# Side-chain swaps in an antibody Fv against a Maribellus thioredoxin family protein

A phenylalanine on a target helix, enclosed by several heavy-chain side chains, marked the centre of this site on a thioredoxin family protein from Maribellus. All structures and effects on binding described here were computed, and none was measured.

Target sequence: MIVAKNEIVSAKLENLQNKYLLEILDNSFQFNPEMRLSTVYEDTLSFIDILSKEPKLIFYFSGLTCESCVQSELLRLKGKSKDIDSDNIILLVAYENIRSLFLMCRSNEVNYPAYIILEDSFGLNADAQHLPYYFVADDYLWMKDFFAIDQNTPEITDKYLEIIFSKYFQ

Starting Fv: VH: QVQLQQWGAGLLKPSETLSLTCAVYGVSSTRYISYWIRQPPGKGLEWIGEIWTKGTAFYNPSLKSRVTISVDTSKNQFSLKLSSVTAADTAVYYCARLFFDDDKYPTGSELIWGQGTMVTVSS VL: DIQMTQSPSSLSASVGDRVTITCRASQSIGITVNWYQQKPGKAPKLLIYAASNLESGVPSRFSGSGSGTDFTLTISSLQPEDFATYYCQQEYSPPGTFGQGTKLEIK

HC and LC denote the binder's heavy and light chains, and residues without either label belong to the target. Numbering is sequential along each chain.

In the starting model, target F102 lay against HC I33, HC W52, HC L98, HC F100 and HC P106. Nearby, R99 formed a salt bridge with HC E50. The heavy chain also covered Y41, E42 and D43, while the light chain met R99, L103, R106 and S107. Each variant was made from, and compared with, the best design at that point, called the parent.

## LC P94V

The LC P94V swap gave a predicted gain and was carried forward. In CDR-L3, both proline and valine rested against target R99. Valine may have fitted the aliphatic stem of the arginine better or relaxed the loop, but the unchanged contacts did not reveal the cause.

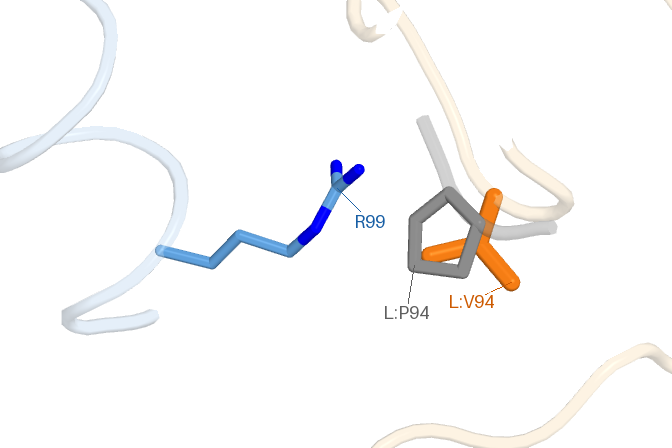
LC P94V beside target R99, with the old side chain in gray, the new one in orange and the target in blue. The close-ups each come from a single predicted structure, whose polar contacts are dashed; some don't hold up in repeat predictions, and the text doesn't count them.

## HC L98W

HC L98W was predicted to be neutral, and the parent was kept. Leucine at this CDR-H3 position touched target F102, and the larger indole reached R106 as well. R106 gained a salt bridge with LC E91 but lost its hydrogen bond to HC S109, so the changes may have cancelled out.

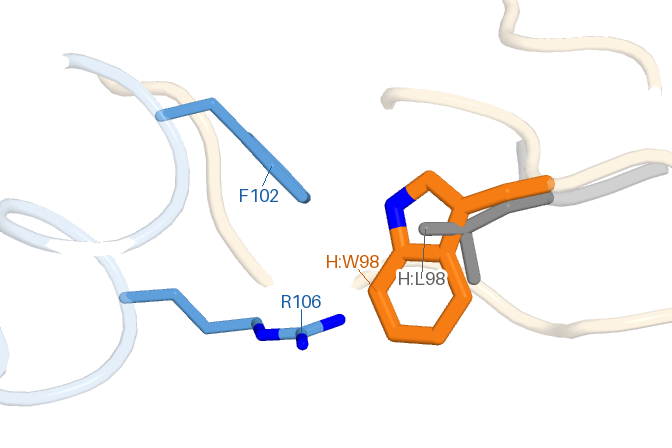
HC L98W with target F102 and R106.

## HC G55L

A predicted loss followed HC G55L, which was discarded. Glycine and leucine both only grazed target E42, so the contacts offered no explanation. Glycine allows backbone angles that other residues adopt poorly, and CDR-H2 may have needed that freedom here.

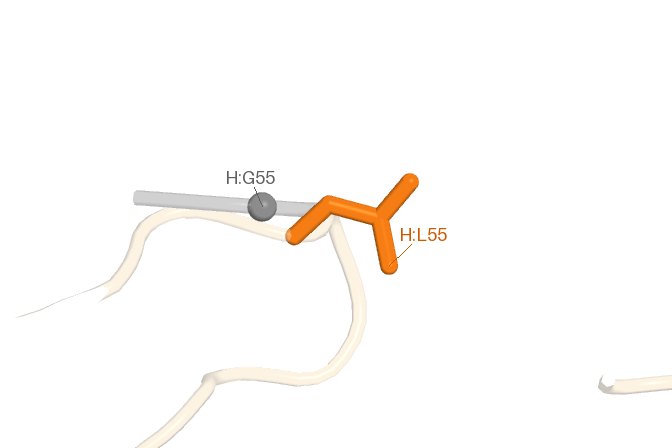
HC G55L, with no target residue near enough to be drawn.

## HC Y105F

HC Y105F was predicted to be beneficial and entered the parent. The CDR-H3 tyrosine, hydrogen-bonded to target D87 in the starting model, lay against V40 and C105 in the parent's model. Phenylalanine kept both of those contacts and added F102. Alongside it, HC D102 settled against Y41, and HC P106 against E109 and V110. Removing the hydroxyl probably helped the ring sit in this largely nonpolar patch.

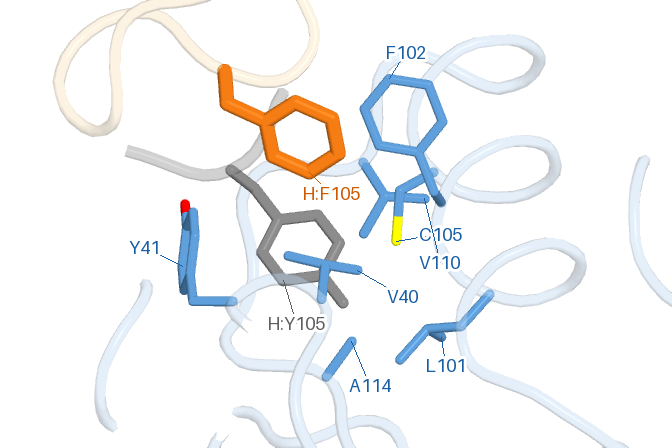
HC Y105F among target residues including V40, Y41, F102 and C105.

## HC Y32F, HC W52Y and HC T53P

Together, HC Y32F, HC W52Y and HC T53P produced a predicted gain, and all were retained. In CDR-H1, HC F32 brushed target Y41, where tyrosine had made no stable contact. In CDR-H2, HC Y52 held E42, I98 and R99 but lacked the tryptophan's reach to F102. HC P53 lay against Y41, replacing the threonine's backbone hydrogen bond to E42.

Elsewhere, HC D102 lost its packing with Y41, and LC A50 with S107. Proline may have stiffened the loop in a useful shape, but no single swap could be credited.

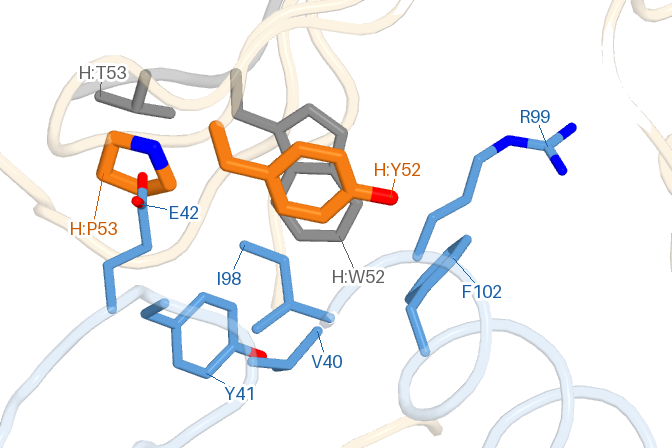
HC W52Y and HC T53P with target V40, Y41, E42, I98, R99 and F102.

## HC F105H

The HC F105H variant showed no clear predicted change and was not adopted. Phenylalanine had contacted target V40, Y41, F102 and C105. Histidine instead lay against N111 and Y112 and hydrogen-bonded to the backbone of V110 and N111. HC K104 gained a salt bridge with D87, while HC P106 lost R106, E109 and V110. The new polar interactions apparently made up for the lost packing.

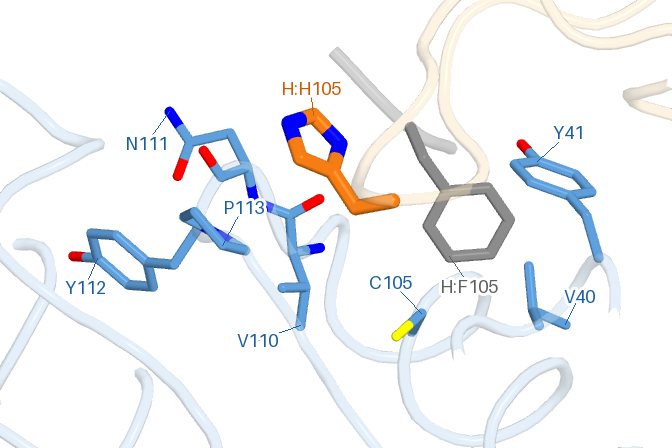
HC F105H with target residues including V40, C105, V110, N111 and Y112.

## HC K104L

HC K104L was predicted to be neutral, so lysine stayed. This CDR-H3 lysine had no persistent target contact in the parent, and leucine only skimmed Y115. Its neighbour HC F105 exchanged V40 and C105 for N111, Y112 and P113, and HC P106 lost R106. The loop tip seemed able to adopt different arrangements of similar merit.

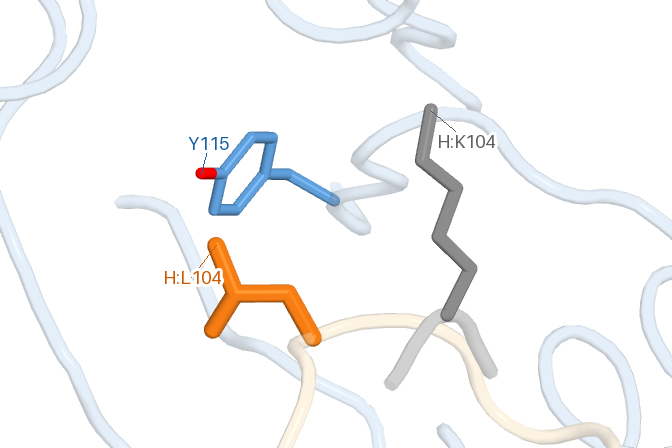
HC K104L near target Y115, with the old binder superimposed on the new pose.

## HC R31D, HC T56I and HC F105Y

The combination of HC R31D, HC T56I and HC F105Y was predicted to be deleterious and was dropped. In CDR-H1, aspartate lost the arginine's contact with target Y41. In CDR-H2, isoleucine touched E42 and I98 and kept the backbone hydrogen bond to E42, but could not supply the threonine's side-chain bond. HC Y105 left the patch around F102 for N111, Y112 and P113, hydrogen-bonding to S86 and D87.

Contacts appeared between HC L98 and R106, HC K104 and D87, and HC P106 and F102. However, HC Y52 and HC G55 lost interactions with E42, and HC P53 with Y41. A looser hold on Y41 and E42 may have outweighed the additions, although the swaps were not tested separately in this parent.

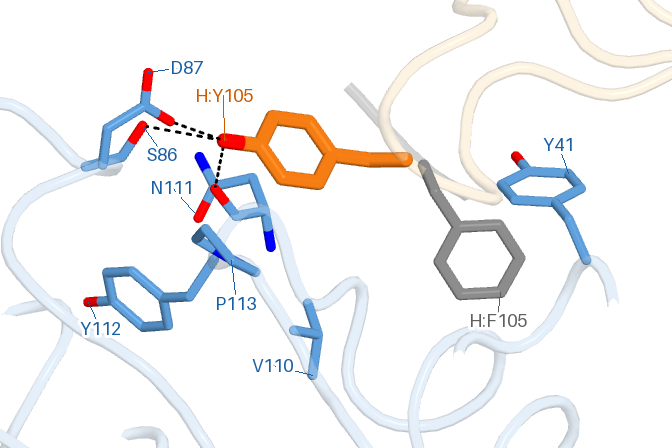
HC F105Y with target residues including S86, D87, N111, Y112 and P113.

## HC P106Q

HC P106Q brought a predicted gain, and this variant became the parent. The CDR-H3 proline had lain across target C105, R106, E109 and V110, whereas glutamine rested on N111 and hydrogen-bonded to it. HC L98 also reached R106, HC F105 reached E109, and HC K104 formed a salt bridge with D87. The benefit may have come from both the amide's hydrogen bond and a less constrained backbone that let neighbouring residues settle.

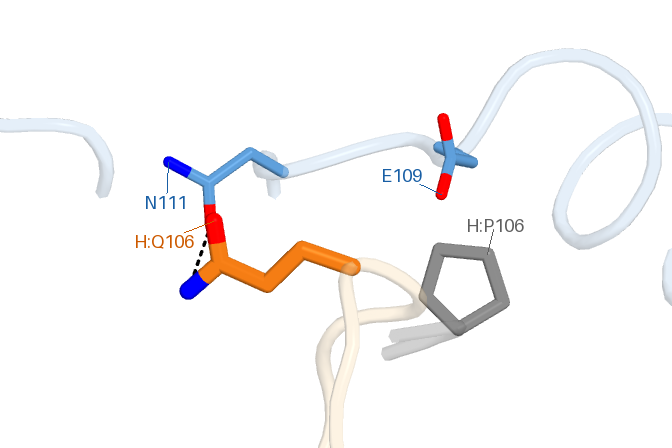
HC P106Q with target E109 and N111, with the old binder superimposed on the new pose.

## HC K54Y

HC K54Y led to a predicted loss and was rejected. Tyrosine preserved this CDR-H2 position's packing and backbone hydrogen bond with target E42, but the lysine's salt bridge to D43 disappeared. A positive charge probably suited these adjacent acidic residues better than a neutral ring did.

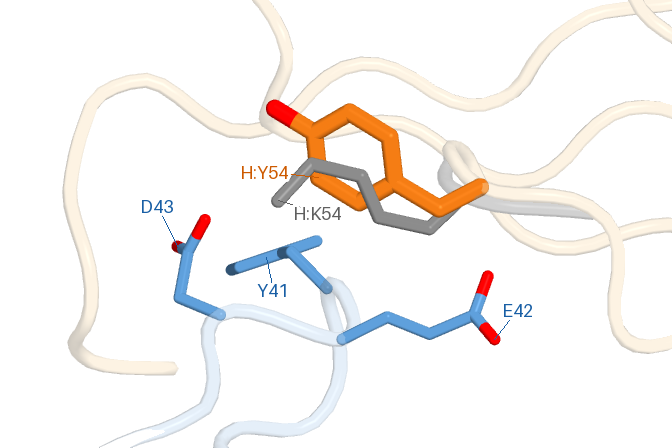
HC K54Y with target Y41, E42 and D43.

## HC P53D

HC P53D was predicted to be strongly deleterious, and proline was kept. Proline had sat against target Y41, which aspartate scarcely reached. The disruption spread along CDR-H2: HC Y52 lost V40 and E42, and HC K54 lost its backbone hydrogen bond to E42. Likely causes were the loss of a rigid, nonpolar ring and the placement of a carboxylate near E42 and D43.

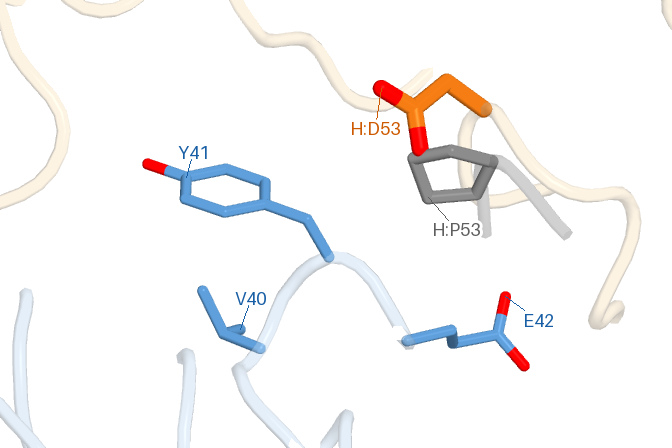
HC P53D with target V40, Y41 and E42.

## LC T32R

Neither a predicted gain nor a loss came from LC T32R, leaving the parent unchanged. The CDR-L1 threonine made only glancing contact with target S107. Arginine lay against L103 and formed a salt bridge with E67. The cost of desolvating and ordering a long, charged side chain may have offset these additions.

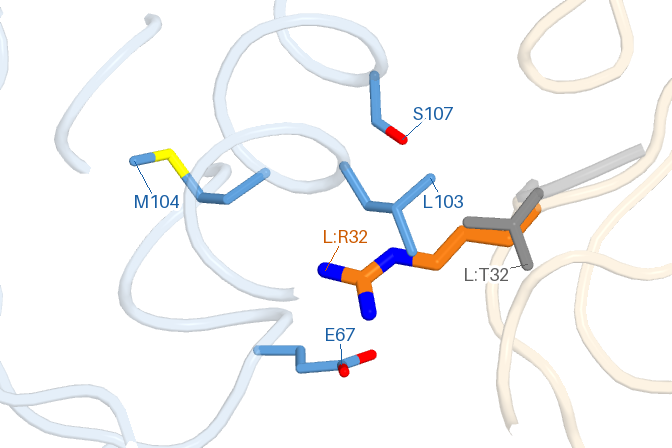
LC T32R with target E67, L103, M104 and S107.

## HC L98F, HC F100W and HC Q106R

Combining HC L98F, HC F100W and HC Q106R in CDR-H3 gave a predicted loss, and none was retained. HC F98 touched target F102 and R106, as leucine had. HC W100 kept Y41 and F102 but exchanged R106 for V40. HC R106 found no lasting partner, forfeiting the glutamine's hydrogen bond to N111.

In CDR-H2, HC Y52 lost V40, and HC G55 and HC T56 lost their backbone hydrogen bonds to E42. The larger rings may have displaced that loop, but the loss could not be assigned to one swap.

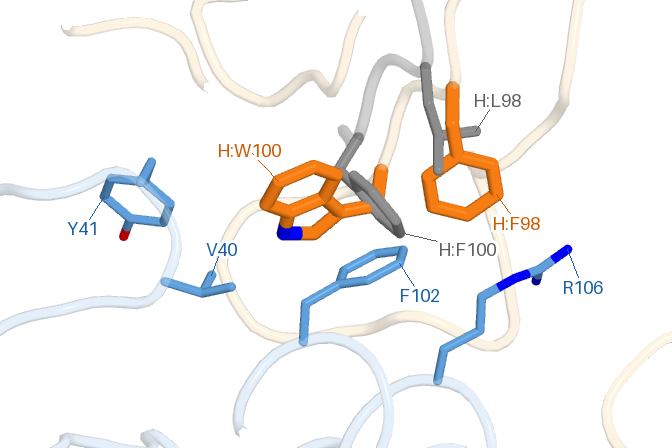
HC F100W and HC L98F with target V40, Y41, F102 and R106.

## LC E91I

LC E91I was predicted to be neutral and was not carried forward. In CDR-L3, both glutamate and isoleucine contacted target L103 and made a backbone hydrogen bond to R99. Neither interaction required a carboxylate, which probably explained the tolerance.

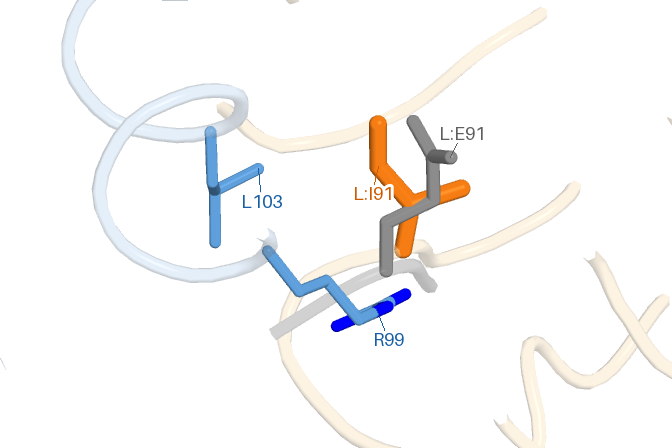
LC E91I with target R99 and L103.

## HC L98I

With HC L98I, predicted binding was essentially unchanged, and leucine remained. Leucine had contacted target F102 and R106, whereas isoleucine merely brushed R106. Together with the neutral tryptophan swap, this suggested that the CDR-H3 position contributed little that depended on exact side-chain shape.

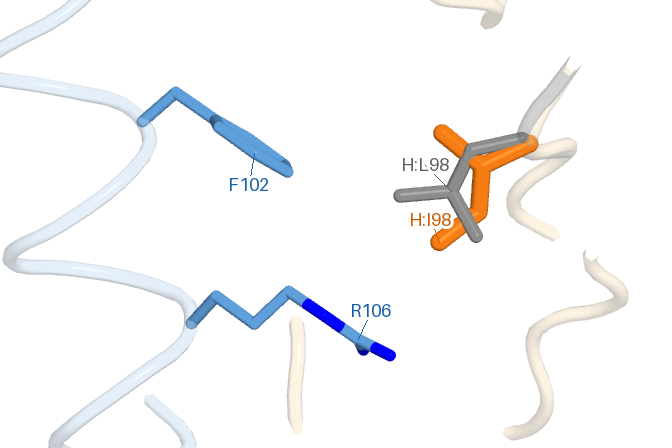
HC L98I with target F102 and R106.

## HC R31K, HC F32W and LC I31L

The variant carrying HC R31K, HC F32W and LC I31L was predicted to be neutral and was set aside. In CDR-H1, lysine lay against target Y41 as arginine had, and tryptophan touched Y41 as lightly as phenylalanine. In CDR-L1, leucine only grazed Q71 and S107, where isoleucine had rested on S107. Each swap preserved the general chemistry of its position, although small opposing effects could not be excluded.

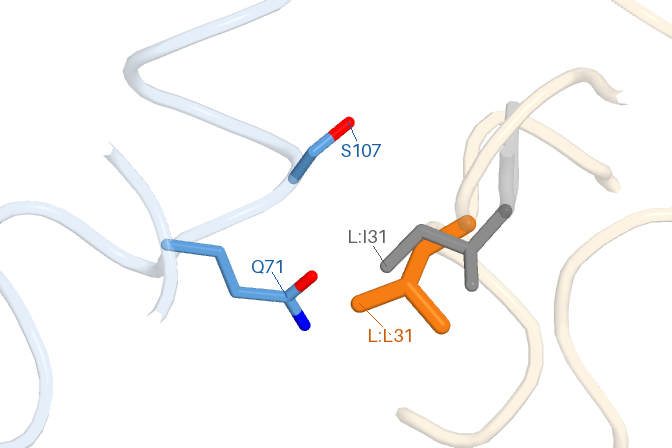
LC I31L with target Q71 and S107.

## The design combining the retained swaps

The best design overall carried LC P94V, HC Y32F, HC W52Y, HC T53P, HC Y105F and HC P106Q. It showed a large predicted gain over the starting Fv, and its interface was modelled with confidence.

Final Fv: VH: QVQLQQWGAGLLKPSETLSLTCAVYGVSSTRFISYWIRQPPGKGLEWIGEIYPKGTAFYNPSLKSRVTISVDTSKNQFSLKLSSVTAADTAVYYCARLFFDDDKFQTGSELIWGQGTMVTVSS VL: DIQMTQSPSSLSASVGDRVTITCRASQSIGITVNWYQQKPGKAPKLLIYAASNLESGVPSRFSGSGSGTDFTLTISSLQPEDFATYYCQQEYSVPGTFGQGTKLEIK

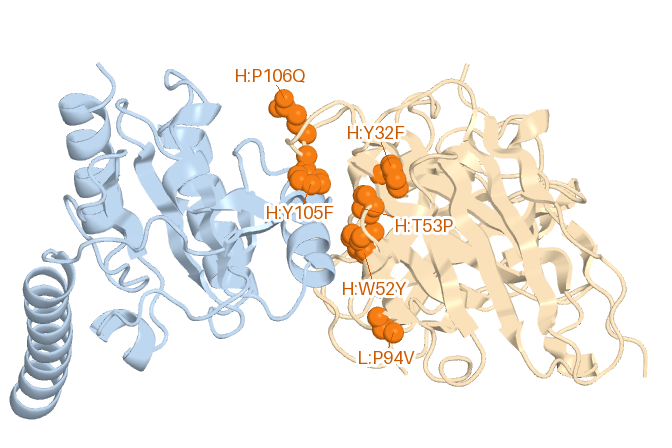
The whole final complex, with the target in pale blue, the binder in pale orange and side chains that differ from the start as orange spheres.

## What the predictions favored at this site

At the centre, the predictions favored nonpolar cover for target F102, supplied by HC I33, HC L98, HC F100 and HC F105. At HC 105, phenylalanine also reached V40, Y41 and C105 and was preferred to tyrosine, while histidine matched it through polar contacts. At HC 106, a glutamine bonded to N111 was preferred to proline.

Along target Y41, E42 and D43, the models favored a closely fitted CDR-H2, with proline at HC 53, a positive charge at HC 54 and glycine at HC 55. An aromatic ring at HC 52 and a hydroxyl at HC 56 completed that fit, though neither was tested alone. Target R99 was held by the charge of HC E50, the backbone of LC E91 and the packing of HC Y52, HC F58 and LC V94, where valine was preferred to proline.

Extra contacts from HC 98 or LC 32 brought no predicted benefit, nor did a nonpolar side chain at LC 91. The predictions argued against removing the charge at HC 54, adding bulk at HC 55 and, most strongly, placing an acidic residue at HC 53 beside the target's acidic loop.